The binder covered a largely helical surface in the C-terminal part of a BTB domain-containing protein from Triticinae. Nonpolar side chains made up much of this surface, with a group of charged and polar ones beside them.

The target sequence, which may represent one domain of the protein, was: MLKGGEGADVTFTVAGQSFLAHRCVLAARSPVFKAELFGMMNETLAQSIKINGMEPSIFKALLHFIYTDSLPDDRHAEDRHTEMQHLLVAADRYGVDRLMAMCEEKLCRSINVKTVATTLALAEQHHCVHLKRACLEFLSSRDVRQAVKETDGFRHLVASCPSVILEIFDKPPPLS

The starting design, a helical minibinder of 73 residues, was: SNWKRIVYLLLFEFYIDETKAALKKHPGDQELKRLLADRNRIYAKLDNGEFNEEIDRQAASVILQYVAWAARQ

Predicted starting complex, target first:
Amino acid sequence: MLKGGEGADVTFTVAGQSFLAHRCVLAARSPVFKAELFGMMNETLAQSIKINGMEPSIFKALLHFIYTDSLPDDRHAEDRHTEMQHLLVAADRYGVDRLMAMCEEKLCRSINVKTVATTLALAEQHHCVHLKRACLEFLSSRDVRQAVKETDGFRHLVASCPSVILEIFDKPPPLS
Amino acid sequence: SNWKRIVYLLLFEFYIDETKAALKKHPGDQELKRLLADRNRIYAKLDNGEFNEEIDRQAASVILQYVAWAARQ
């Protein structure tokens, strides 16, 4: 169904790439897509919808999960952790809770020195309680923290703006 | 375990070598001496597992003051 595009009634454009999809499948699996797509008249079903702030490969993986309830097997071990970070963000954006939980579990299994600082920040930002706990346990070792402070990921976060890191701590309360 | 405490430990451990090197270049800098003393006092609390709203504010203040000091150099 997804690959063939048969009966497709919406097109997404992501960084210049086109993805055909079915409104009913998206709405059934994502409350965000349900709200976005079910508020439109049927005569507008051929509309192209632009997706900003997401790589085409991540959107493709999001669609794959929506249609199949599964993730593809590992294909790029060296990039897997970062891809899971991006896919977790996409899952949160579209309210695909099961995908978000799967990404969280996979990230917990691949916590490492090079990425743990950025993973912890992301876990706090997206309220991933289990991932946050796992990152904190990993960072409880002084030897680990000594290695982490030398990583490109941590140095980039600190160099770009330490106050941005502290702002994550002090997120404003939601407006009533 | 409070995740802010761990992040503050990372930041304080990251900046300590730069702070000590900066004090060697500026041995009379009273602001830098005070920042190092404050950093060491707060770091000892964080390392012992202490964390509350007061320590949170003090740790953030020390980090931001050091960043501001460093930016002026």

The binder's first helix lay across target residues L136, L139, V148, F154, V158 and F169, and its E13 and D17 formed salt bridges with the target's R145 and K149. The third helix met the target at P162 and L166. All structures and binding outcomes described here were computed, with no affinity measurements behind them. Each mutant was compared with the reference, meaning the best design up to that point, initially the starting design.

The mutant E13L/D17L gave a large predicted loss in binding. Both substitutions replaced a carboxylate on the first helix with leucine, which could not form the salt bridges to the target's R145 and K149. The mutant could not be placed reliably on the target. Losing charge complementarity was a likely cause, although the share of each substitution was unknown.

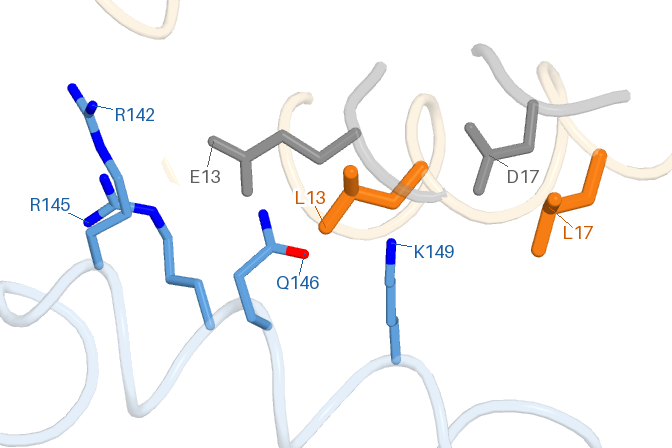
E13L/D17L is shown near target residues R142, R145, Q146 and K149, with old side chains in gray, new ones in orange and the target's residues in blue. In every panel, a dashed line is a polar contact in that particular model; the text counts only contacts that most of the models share.

Predicted binding was weaker for I6M/L64Q. In the reference, I6 on the first helix rested against the target's L136 and L139, and L64 on the third against L166. Methionine is more flexible than isoleucine and glutamine more polar than leucine, so either could have loosened a nonpolar contact, but the binding mode was too uncertain to tell.

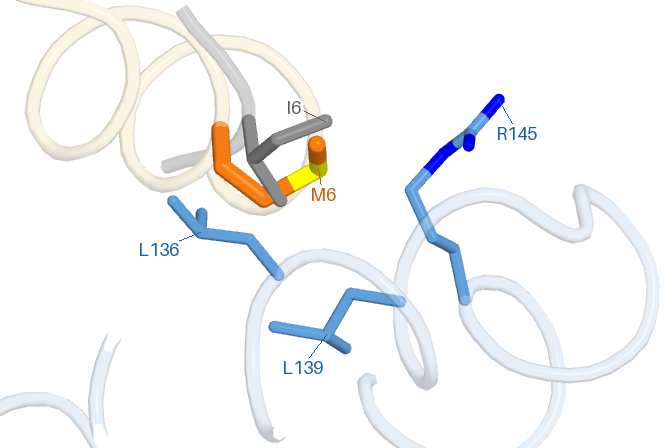
I6M is shown with target residues L136, L139 and R145.

E13M alone was predicted to weaken binding. Methionine offered a side chain long enough to lie along the target's R145, as the glutamate had, but no charge for a salt bridge. No dependable model of the complex emerged, suggesting that nonpolar contact could not replace the ion pair, even with the binder's D17 retained.

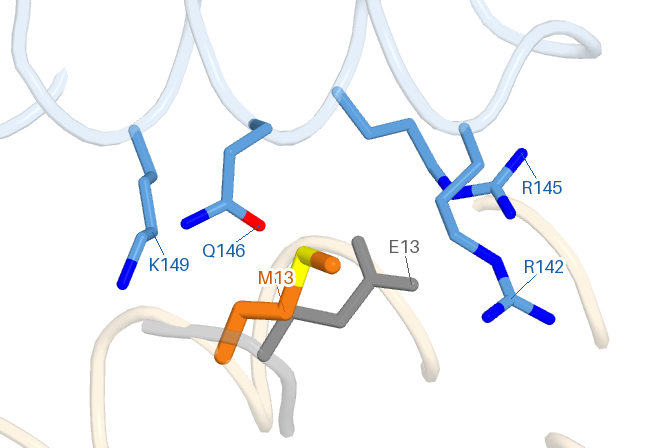
E13M is shown with target residues R142, R145, Q146 and K149.

S1R/L9F was predicted to destabilize the complex greatly. S1, at the binder's N-terminus, had made no persistent contact, whereas L9 lay against the target's R145. An aromatic ring may have crowded that arginine, but the mutant had no well-defined placement, and an effect of the added N-terminal charge could not be excluded.

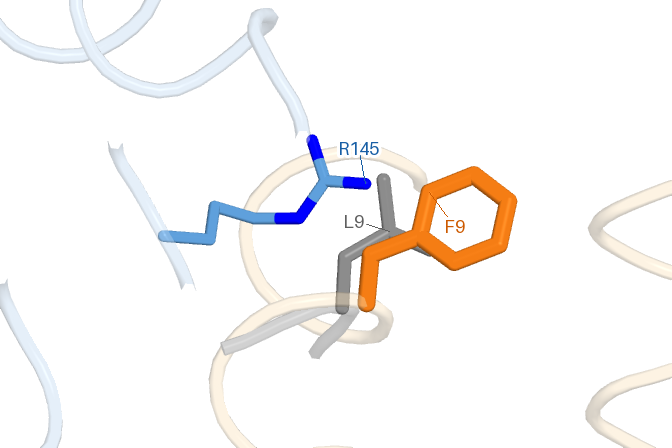
L9F is shown beside the target's R145.

K4F left predicted binding essentially unchanged. The lysine, early in the first helix, had touched the target's F169 and hydrogen-bonded to its backbone. Phenylalanine gave up that bond, kept the contact with F169 and reached the target's K171, P172 and P173, while the binder's W3 lost touch with I168 and F169. These changes may have offset one another, and the substitution was not kept.

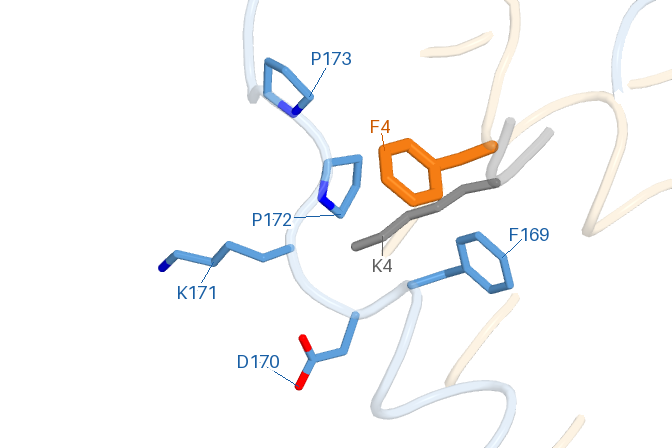
K4F is shown with target residues F169, D170, K171, P172 and P173.

For K4F/E13D, the result was a large predicted loss. The contacts of K4 with the target's F169 and of E13 with R145 gave way to an uncertain binding mode. Because K4F alone had been neutral, E13D was the probable cause. Aspartate keeps the charge but is shorter by a methylene group and less favorable in a helix, so reach or helical stability appeared to matter as well.

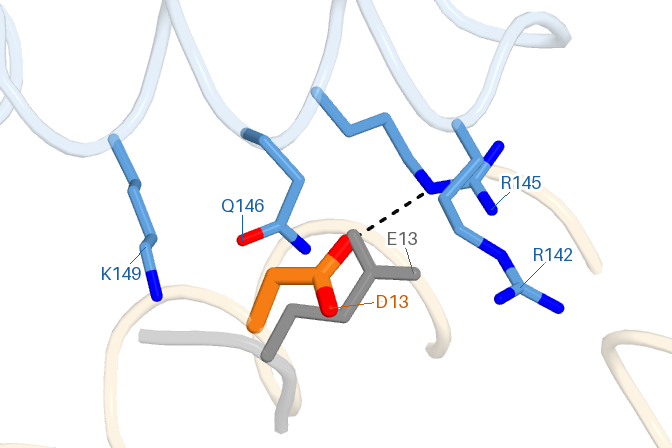
E13D is shown with target residues R142, R145, Q146 and K149.

W3Q was predicted to strengthen binding and became the reference. The tryptophan, near the start of the first helix, had touched the target's L120, E124, K132, L136, I168 and F169. Glutamine retained only L136, and the hydrogen bond from the binder's K4 to F169 also disappeared. The reduced contact did not itself explain the gain; possibly the bulky indole had kept the rest of the helix from seating well.

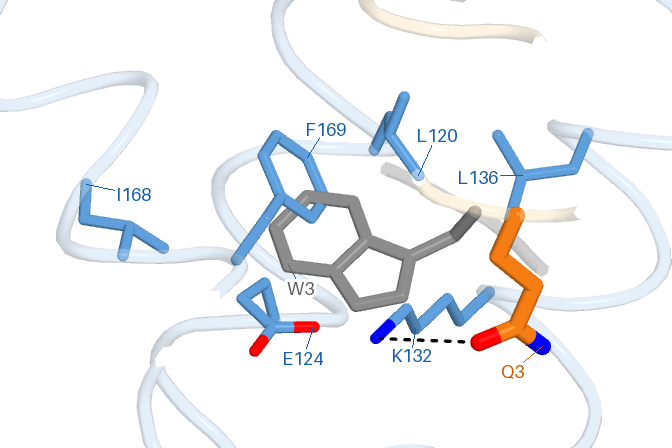
W3Q is shown with target residues L120, E124, K132, L136, I168 and F169.

Adding F51L produced a predicted gain, and this mutant became the reference in turn. Position 51 lay in a binder loop, where neither side chain maintained contact with the target. Elsewhere, the binder's F14 ceased to touch the target's R155. The contacts offered no explanation, and any benefit was presumably indirect, perhaps through the binder's own fold.

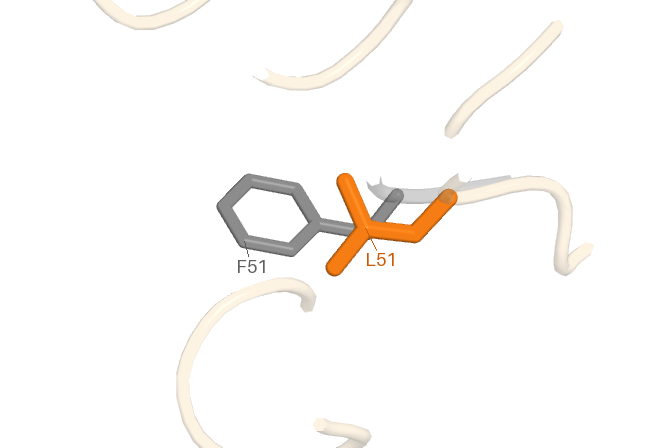
F51L is shown with no target residue close enough to be drawn.

With E13H/D47S, predicted binding was much weaker. In this reference, E13 both paired with the target's R145 and hydrogen-bonded to Q146, while D47 on the second helix only grazed R142. The mutant's position on the target was unresolved. Histidine lacks the negative charge of glutamate, making E13H the likelier cause given the earlier results, though D47S was not examined separately.

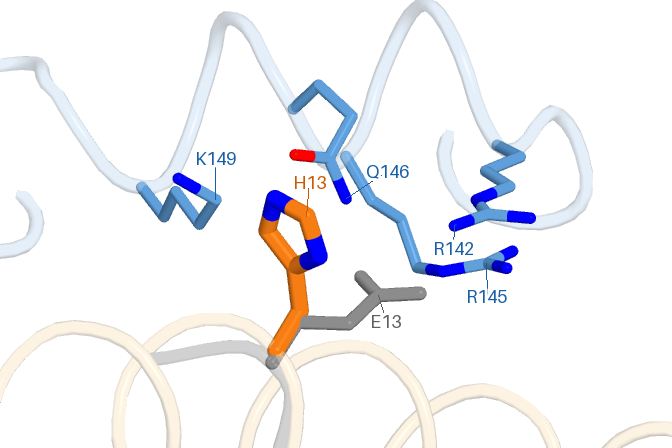
E13H, laid onto the earlier design's pose, is shown with target residues R142, R145, Q146 and K149.

I6L was predicted to weaken binding substantially. Isoleucine had fitted against the target's L136, L139 and S140; leucine kept L136 and S140 but lost L139. A new contact between the binder's Y66 and the target's V158 did not compensate. As the two residues are isomers, the result pointed to a requirement for shape beyond hydrophobicity alone.

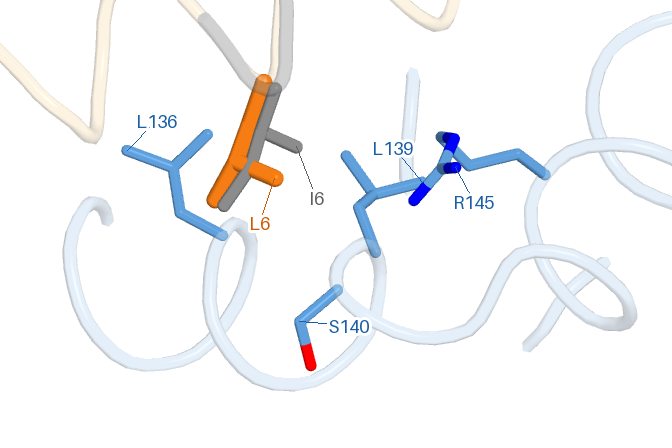
I6L is shown with target residues L136, L139, S140 and R145.

A large predicted loss followed from L11S. The leucine, midway along the first helix, had lain against the target's F154, and with serine the complex could not be modelled with confidence. A small polar side chain probably left this nonpolar surface poorly covered, and may also have made the helix less stable.

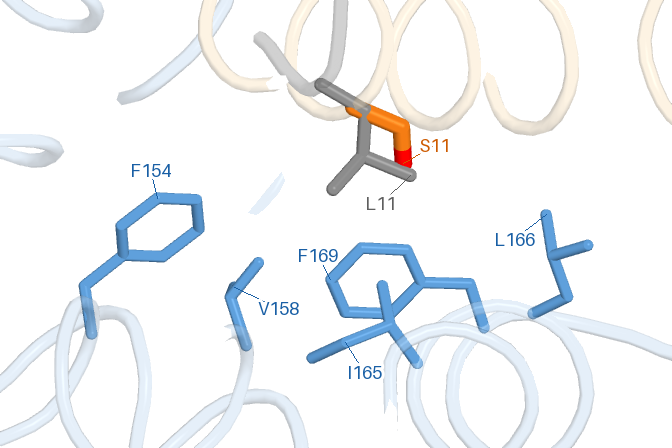
L11S is shown with target residues F154, V158, I165, L166 and F169.

The mutant I6V/F14L was predicted to destabilize the complex markedly. Valine at position 6 kept the target's L139 and S140 but no longer reached L136. Leucine at position 14 still touched F154 and V158, as phenylalanine had, and the binder's Y66 again met V158. Both side chains were smaller and plausibly filled the interface less completely, but their effects could not be separated.

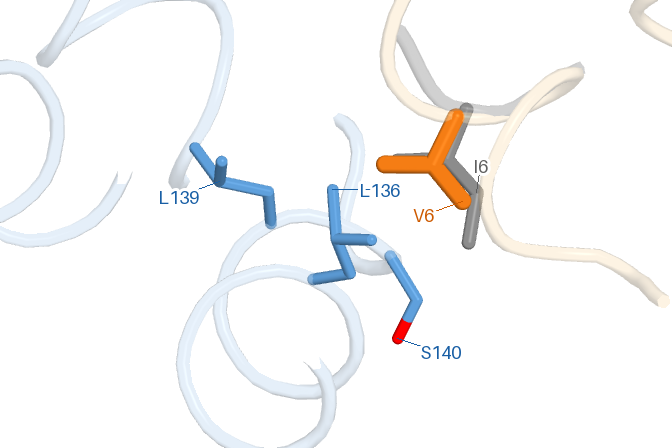
I6V is shown with target residues L136, L139 and S140.

Predicted binding was weaker with R57W. Neither arginine nor tryptophan at this position on the third helix made a lasting contact with the target, so the interface did not account for the loss. Replacing a charged side chain with a large aromatic one may have affected the binder itself.

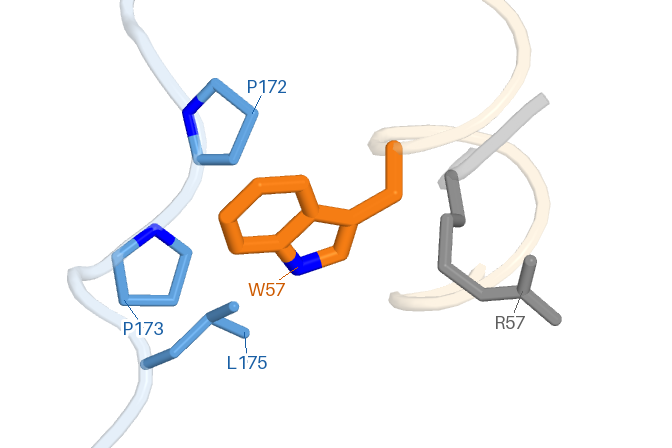
R57W is shown with target residues P172, P173 and L175.

Q3D/A71E was predicted to stabilize the complex and was adopted as the reference. Aspartate at position 3 kept the contact with the target's L136. Near the end of the third helix, glutamate reached the target's P162, which A71 had not steadily touched. The added contact may have helped, as may an acidic residue near the positive end of the first helix's dipole, but neither substitution was isolated. The binder's Y66 also met V158, although that contact had appeared in weaker-ranked mutants too.

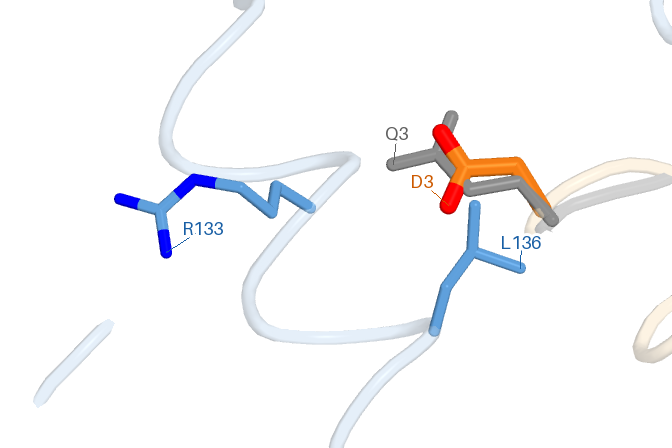
Q3D is shown with target residues R133 and L136.

L9E led to a large predicted loss. Glutamate retained the leucine's contact with the target's R145 and added a salt bridge to it, and the binder's L64 gained a contact with S163. On the same helix as the substitution, however, V7 lost the target's I168, and Y8 and L11 lost F169. The new ion pair may have drawn the helix away from its nonpolar contacts, or competed with E13 for the arginine.

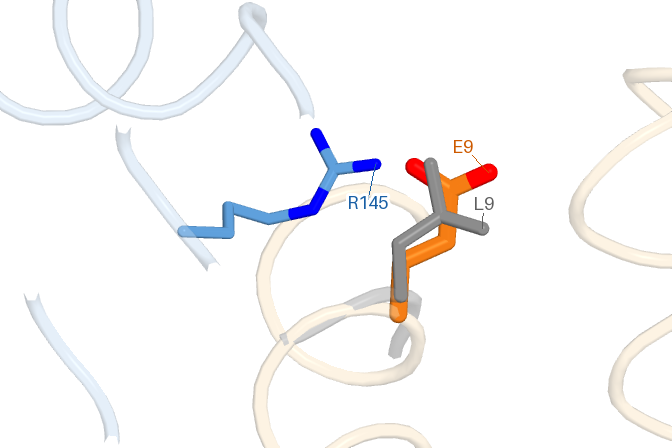
L9E is shown beside the target's R145.

The best design overall therefore carried W3D/F51L/A71E relative to the start. Its predicted binding was far stronger than that of the starting design, and its interface was modelled with confidence.

Its sequence was: SNDKRIVYLLLFEFYIDETKAALKKHPGDQELKRLLADRNRIYAKLDNGELNEEIDRQAASVILQYVAWAERQ

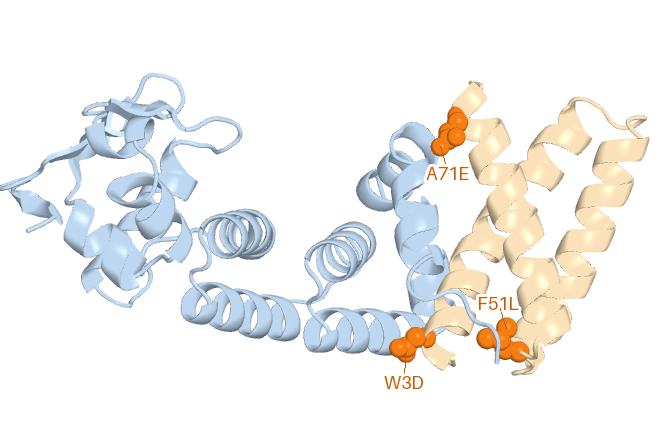
The whole final complex is shown with the target in pale blue, the binder in pale orange and the side chains that differ from the start as orange spheres.

Taken together, the predictions favored a first helix that combined closely fitted nonpolar side chains with well-placed carboxylates. The nonpolar part was served by isoleucine at binder position 6, against the target's L136, L139 and S140, and by leucine at position 11, against F154 and F169. The binder's V7, Y8, L10 and F14 completed this face, though none was varied alone. Glutamate was preferred at position 13, facing the target's R145 and Q146, with D17 paired to K149 and leucine retained at position 9. The third helix covered the target's V158, P162, L166 and F169, with the binder's E71 reaching P162. At position 3, smaller polar residues were favored over tryptophan, while position 4 tolerated lysine or phenylalanine. The predictions argued against shortening or neutralizing E13, reshaping I6, making L11 small and polar, or adding a salt bridge at the expense of nonpolar contacts.